# Minibinder variants against a META domain-containing protein

The target is a META domain-containing protein from Roseobacteraceae.

Target sequence: MTQTLIAAALSAFASLSATLSGAQDTETHWKLQSIDGQVFEARATLTFPTPAQIAGSTPCNRFFGVQTEPLPGFGAARMGVTQRMCPQFREEAAFLAALREMTISEFDGNRLVLRNEDGREMVFVAVN

Starting binder sequence: SDEDNEVVYTVIDDDGDAEGLTRNSTIRDVIEAIAREYRKQGVKDEEELREVAEFRADDVLGALGIPIEDEEEFKRLVRRILAQ

Computed backbone of the complex, before any changes:
């Protein structure tokens, strides 16, 4: 009698842990707000289609790549980027270059912050 | 490790065709890949094309880990390839 109740409680804990898997992280579009405290004057986005993948948009182009580090790490490698002529090519280059330098990710509700050891940071907000 | 042939960066054209670049790619290879796509797009302002291509090639070379040792030689190479 008492042993059966303990087993049921342990099963409930295991079930709760399984329900905390981050399906939401694969659906969220993260819009860039700033790089190193400076407002980003163009549109750029980041997504995590799977734990090992990143994708998104620059002001004029789309990109994809490999997320090389498990969260809360970050690593962008093996990038592929479309090559449309871009009037905002300076902003595009700044976004992609900064993204390649980031090594830490911090998710806080509707906000994502990427950082590195040199004090660089990129701040994103969730959008629908 | 000897992973120099692994694709590290991909340039994707408007047709969806992909050109993979590796650590064995030369600075010329990178500039030519970028120039091919911009020529397809019919960009006519040569100074704007040059400036965009310089920024794009520098970004790609950075992703590949290929240093630009001589900035003026790099700029001359960009101009030469775009003129072809």
């Amino acid at each position: 009698m008492t042993q059966t109740l303990i087993a049921a409680a342990l099963s409930a804990f295991a079930s709760l842990s399984a329900t905390l898997s981050g399906a939401q992280d694969t659906e969220t579009h993260w819009k860039l707000q700033s790089i190193d405290g400076q407002v980003f004057e163009a549109r750029a986005t980041l997504t995590f289609p799977t734990p090992a993948q990143i994708a998104g948009s620059t002001p004029c182009n789309r990109f994809f790549g490999v997320q090389t580090e498990p969260l809360p790490g970050f690593g962008a490698a093996r990038m592929g980027v479309t090559q449309r002529m871009c009037p905002q090519f300076r902003e595009e280059a700044a976004f992609l270059a900064a993204l390649r330098e980031m090594t830490i990710s911090e998710f806080d509700g509707n906000r994502l912050v990427l950082r590195n050891e040199d004090g660089r940071e990129m701040v994103f907000v969730a959008v629908n | 490790s000897d992973e120099d042939n692994e694709v590290v960066y991909t340039v994707i054209d408007d047709d969806g065709d992909a050109e993979g670049l590796t650590r064995n790619s030369t600075i010329r290879d990178v500039i030519e890949a970028i120039a091919r796509e911009y020529r397809k797009q019919g960009v006519k302002d040569e100074e704007e094309l040059r400036e965009v291509a310089e920024f794009r090639a520098d970004d790609v070379l950075g992703a590949l880990g290929i240093p630009i040792e001589d900035e003026e030689e790099f700029k001359r190479l960009v101009r030469r390839i775009l003129a072809q």

All structures and binding effects described here are computed, and none is measured.

## 1. D14P+R56Q

In the starting binder, our first incumbent, loop residue Asp14 forms a salt bridge with target Arg84, while Arg56 in helix 2 rests against target Val81 and Gln83. Against the target, D14P+R56Q makes for a far worse predicted binder. No reliable bound arrangement emerges. Losing either charged side chain could be responsible, as could proline's constraint on the loop.

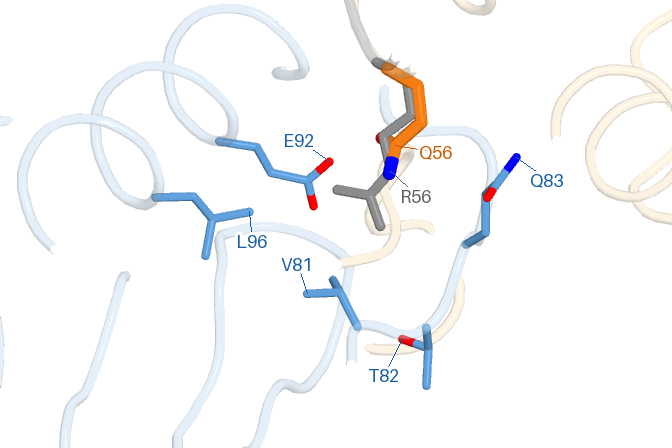
R56Q is overlaid on the incumbent's pose, with the old side chain gray, the new one orange, and target residues including Val81, Gln83 and Glu92 blue. These views use one predicted model apiece and draw its polar contacts as dashes; the description keeps to bonds found in a majority of the models.

## 2. Q41A

Binder Gln41, in helix 1, hydrogen-bonds to the backbone of target Gln83 and Met85. The Q41A variant is predicted to lose much of its affinity, and the complex cannot be modelled with confidence. Alanine's methyl group cannot make these bonds, which suggests that the amide helps anchor the target loop.

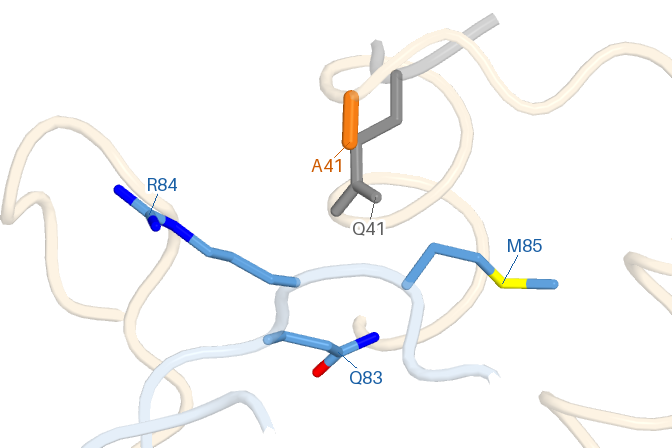
Q41A is superimposed on the incumbent's pose beside target Gln83, Arg84 and Met85.

## 3. V11P

Val11 lies in the binder's strand 1 and touches target Gln83. Due to V11P, the modelled interaction is severely undermined, leaving no trustworthy pose. Its neighbours, Thr10 and Ile12, pair with the target backbone. Proline lacks an amide hydrogen and fits strands poorly, so it probably distorts that pairing.

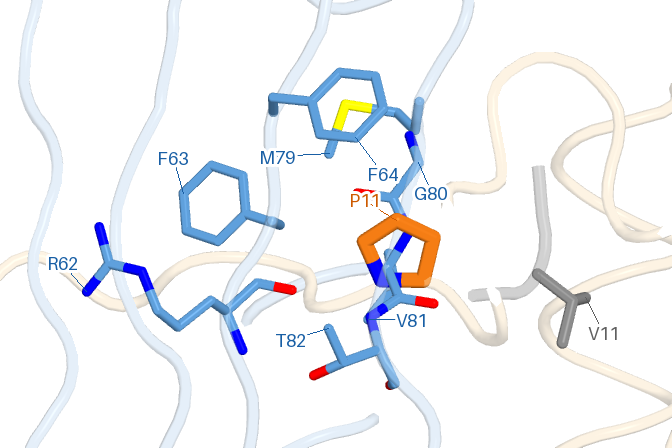
V11P is laid onto the incumbent's pose near target Phe64 and Met79 through Thr82.

## 4. R56L

Binder Arg56, which contacts target Val81 and Gln83, now changes alone. If the binder is given R56L, it will likely bind far worse. Its placement on the target becomes uncertain. Leucine offers hydrocarbon surface without arginine's reach or charged tip, so nonpolar bulk alone seems insufficient here.

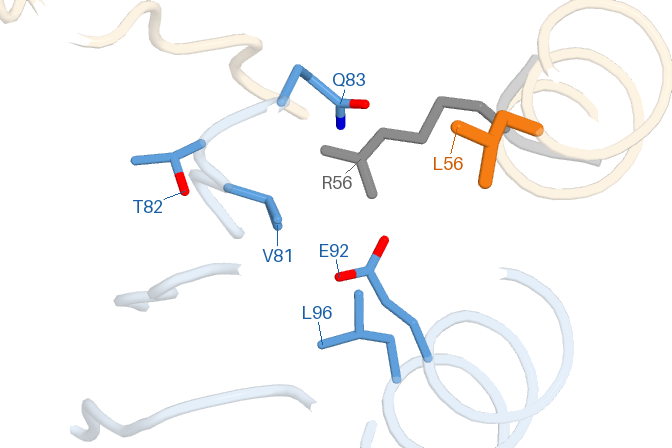
R56L is shown with target Val81, Gln83, Glu92 and Leu96.

## 5. D59V

Asp59, in the binder's helix 2, forms a salt bridge with target Arg100. D59V makes for a far better predicted binder and becomes the incumbent.

Val59 settles against Ala93 and Leu96 on the target helix. Meanwhile, binder Arg56 leaves target Val81 and gains hydrogen bonds to the backbone of Gln83 and Arg84. A carboxylate is costly to bury beside nonpolar groups, so covering this patch with valine is probably worth more than the salt bridge.

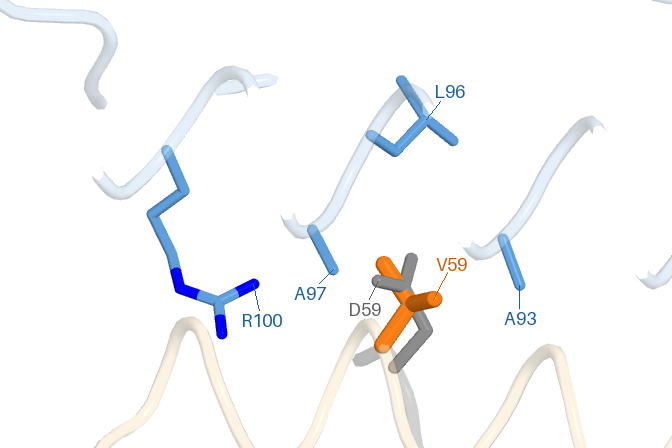
D59V is shown with target Ala93, Leu96, Ala97 and Arg100.

## 6. E48F

In the incumbent, Glu48 of helix 2 only grazes target Pro87. The E48F variant gains predicted affinity and is carried forward. Phe48 lies across target Met85, Cys86, Pro87 and Phe89. This largely nonpolar surface plausibly suits a broad aromatic ring better than a charged group that prefers water.

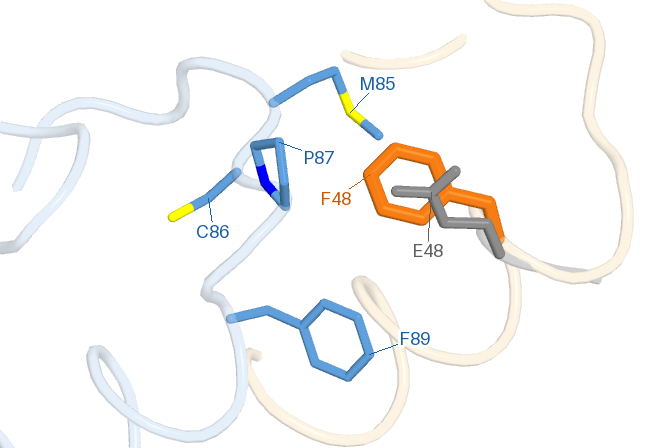
E48F appears beside target Met85, Cys86, Pro87 and Phe89.

## 7. T10L

Binder Thr10, in strand 1, makes backbone hydrogen bonds with target Met79 and Val81. With T10L, the computed interaction is greatly weakened.

The strand pairing survives, and Leu10 adds a contact with target Phe64. Among other shifts, however, binder Arg56 loses its bonds to the backbone of target Gln83 and Arg84. Accommodating leucine may move the binder enough to trade valuable polar contacts for less useful packing.

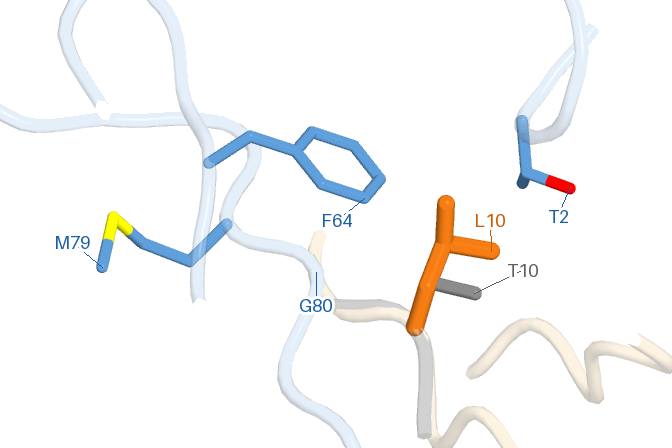
T10L is drawn with target Thr2, Phe64, Met79 and Gly80.

## 8. A33N

Ala33, in the binder's helix 1, hydrogen-bonds through its backbone to target Gln83. Given A33N, the binder will likely bind about as well as before, so the incumbent stays.

Asn33 also bonds to Gln83. Binder Tyr38 and Gln41 gain contacts with the target loop, while binder Val8 loses its backbone bond to target Met79 and binder Phe48 leaves target Cys86 and Pro87. These gains and losses may cancel.

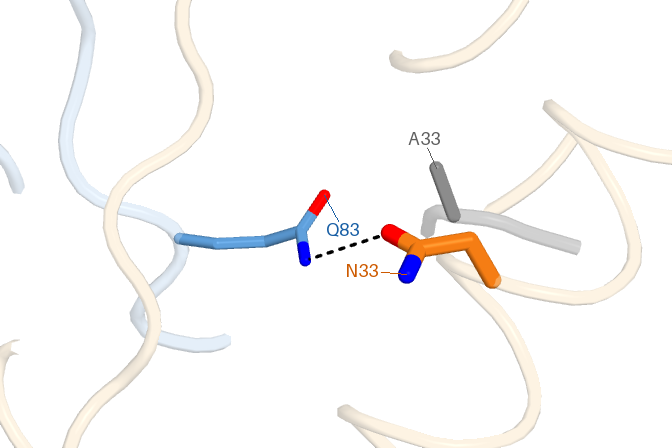
A33N is shown next to target Gln83.

## 9. I34A+R56N

Binder Ile34, in helix 1, brushes target Gln83. Binder Arg56 now leans on Gln83, bonds to the backbone of target Gln83 and Arg84, and forms a salt bridge with target Glu92. I34A+R56N is expected to make a far worse binder.

Ala34 makes a backbone hydrogen bond to Gln83, but Asn56 finds no lasting partner, and helix 2 loses packing on target Met85 and Cys86. Asparagine is probably too short to replace arginine, though shrinking Ile34 may also contribute.

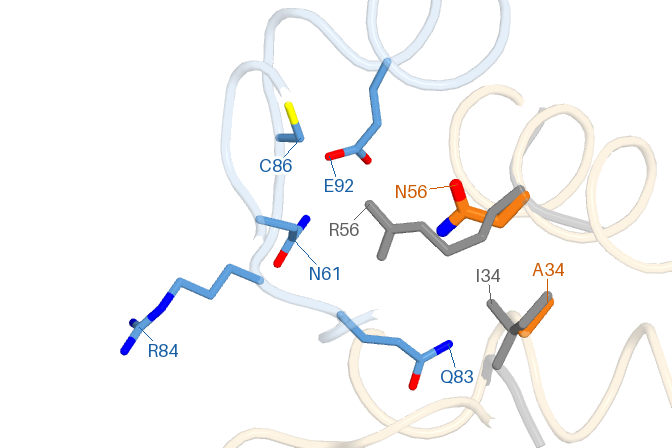
I34A+R56N is shown with target Asn61, Gln83, Arg84, Cys86 and Glu92.

## 10. V7L

Binder loop residue Val7 makes only glancing contact with target Arg78. The V7L variant suffers a large loss of predicted affinity. Leu7 is similarly peripheral. Among scattered changes, binder Phe48 leaves target Cys86 and Pro87, but A33N tolerates that same loss, so the contacts do not explain this result.

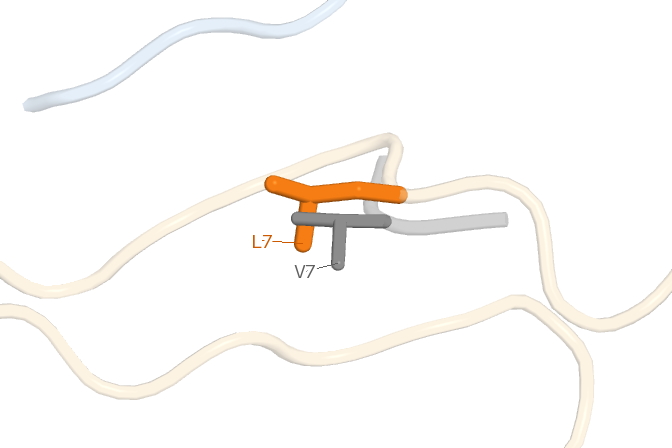
V7L is shown with no target residue near enough to draw.

## 11. Y38F+L49V

Binder Tyr38 in helix 1 and Leu49 in helix 2 both touch target Met85. Due to Y38F+L49V, the predicted interaction is reinforced, and this variant becomes the incumbent.

Both new side chains still contact Met85, now joined by binder Gln41. Binder Arg56 adds a hydrogen bond to target Gln83 as binder Ala33 loses one, and binder Ile12 reaches target Gly80. Removing a hydroxyl and trimming a side chain may improve the fit around the methionine, but neither mutation can be credited separately.

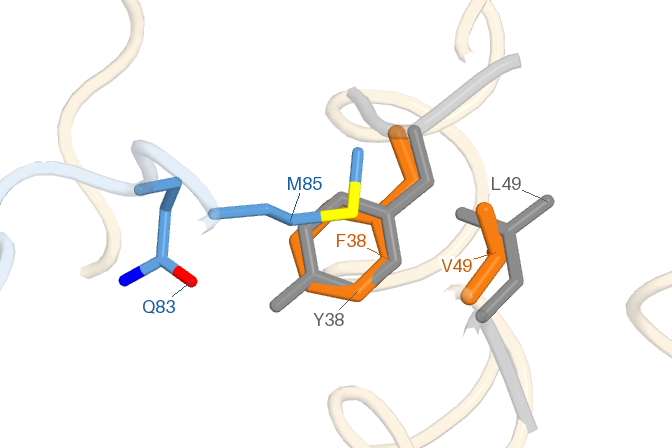
Y38F+L49V appears with target Gln83 and Met85.

## 12. F48I

Binder Phe48 covers target Met85, Cys86, Pro87 and Phe89. If the binder is given F48I, it will likely bind far worse. The prediction settles on no dependable complex. Isoleucine is also hydrophobic, so the ring's reach and flat shape appear to matter.

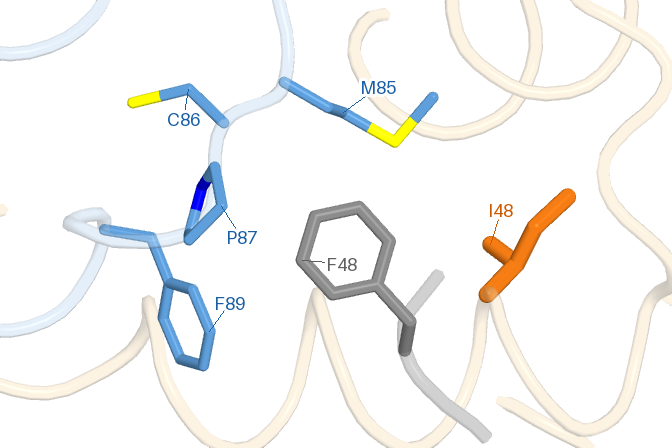
F48I is overlaid on the incumbent's pose beside target Met85, Cys86, Pro87 and Phe89.

## 13. F55A

Phe55, in the binder's helix 2, rests on target Phe89, Arg90 and Ala93. F55A makes for an essentially unchanged binder in the prediction and is not kept. Ala55 touches only Phe89. The ring apparently adds little net benefit here, a reminder that a visible contact need not be an important one.

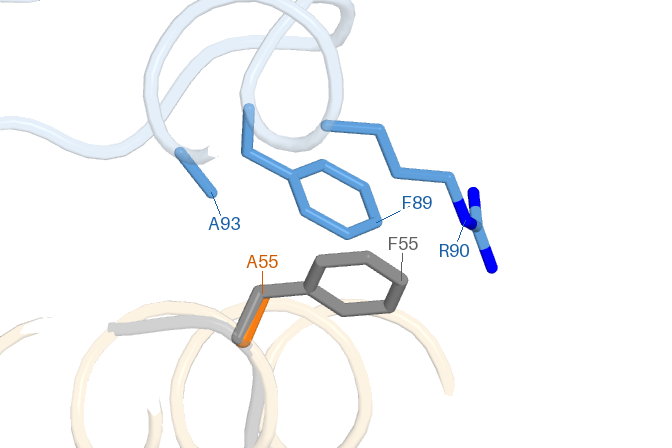
F55A is drawn with target Phe89, Arg90 and Ala93.

## 14. Q41L

Binder Gln41 now bonds to the backbone of target Gln83 and lies against target Met85. The Q41L variant loses predicted affinity sharply and has no credible pose. Leucine retains roughly glutamine's size yet fares badly, as alanine does, which points to the hydrogen-bonding amide as the important feature.

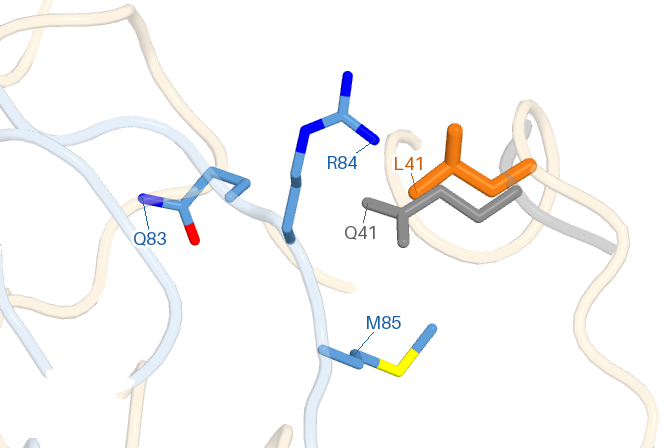
Q41L is superimposed on the incumbent's pose near target Gln83, Arg84 and Met85.

## 15. F48D

This mutation replaces the binder ring that spans target Met85, Cys86, Pro87 and Phe89. Due to F48D, the computed interaction is badly undermined. Asp48 holds no stable contact, and binder Gln41 slips off Met85. Like the original glutamate, aspartate probably offers this nonpolar patch too little to repay shedding its water.

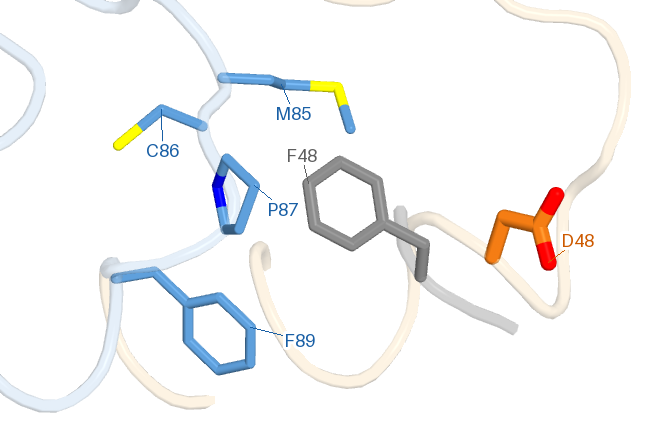
F48D is shown with target Met85, Cys86, Pro87 and Phe89.

## 16. E51W+R56S

Binder Glu51, in helix 2, touches target Phe89 and pairs with target Arg90, while binder Arg56 engages target Gln83, Arg84 and Glu92. Given E51W+R56S, the binder will likely bind far more weakly. No convincing complex is obtained. Both salt bridges become impossible, and since every other variant lacking Arg56 also fares poorly, the effect of tryptophan itself remains unknown.

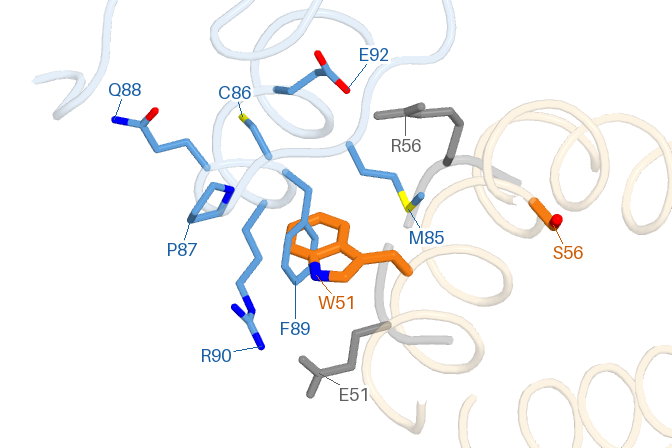
E51W+R56S is laid onto the incumbent's pose near target Met85 through Arg90 and Glu92.

## 17. E6D+V7M

In the binder's opening loop, Glu6 forms a salt bridge with target Arg78, which binder Val7 only skims. E6D+V7M makes for a worse predicted binder.

Asp6 hardly reaches Arg78, Met7 has no persistent contact, and binder Arg56 loses its bond to the backbone of target Gln83. Aspartate keeps the charge but may be too short for the bridge, although methionine could share the blame.

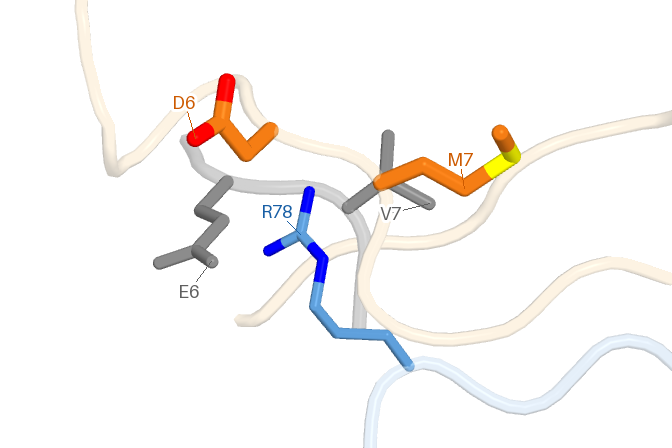
E6D+V7M appears beside target Arg78.

## The resulting design

The best design is variant 11, which carries Y38F+E48F+L49V+D59V. It is predicted to bind far better than the start, and its interface is modelled with confidence.

Final binder sequence: SDEDNEVVYTVIDDDGDAEGLTRNSTIRDVIEAIAREFRKQGVKDEEFVREVAEFRADVVLGALGIPIEDEEEFKRLVRRILAQ

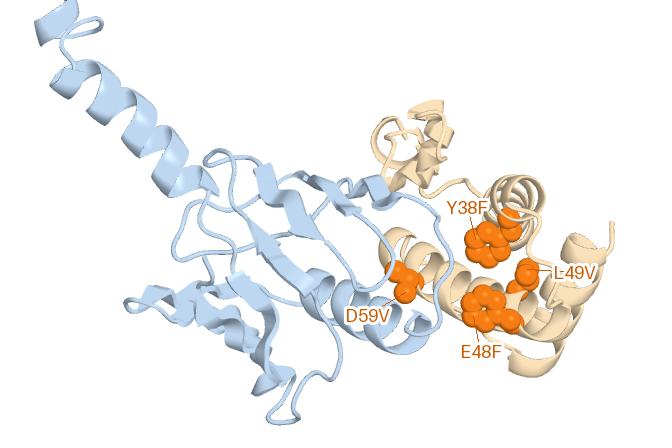
The whole final complex is shown with the target pale blue, the binder pale orange, and side chains that differ from the start as orange spheres.

## What this target wants from a binder

The predictions favor an undistorted binder strand from Val8 to Ile12, paired with the backbone of target Met79, Val81 and Gln83. They also favor nonpolar side chains on the target's nonpolar patches: valine at binder position 59 against target Ala93 and Leu96, and phenylalanine at 48 across target Met85, Cys86, Pro87 and Phe89. Binder Phe38 and Val49, tested only together, are preferred around Met85, whereas the ring at binder position 55 appears dispensable.

The target loop's backbone seems to need long polar partners, namely binder Gln41 and Arg56, with the arginine also reaching target Glu92. Binder Glu6, Asp14 and Glu51 pair with target Arg78, Arg84 and Arg90, respectively, and are sensible to keep, although none is tested alone.

In the binder, the predictions disfavor proline within the strand, leucine at 7 or 10, isoleucine or an acidic residue at 48, and every tested replacement of Gln41 or Arg56.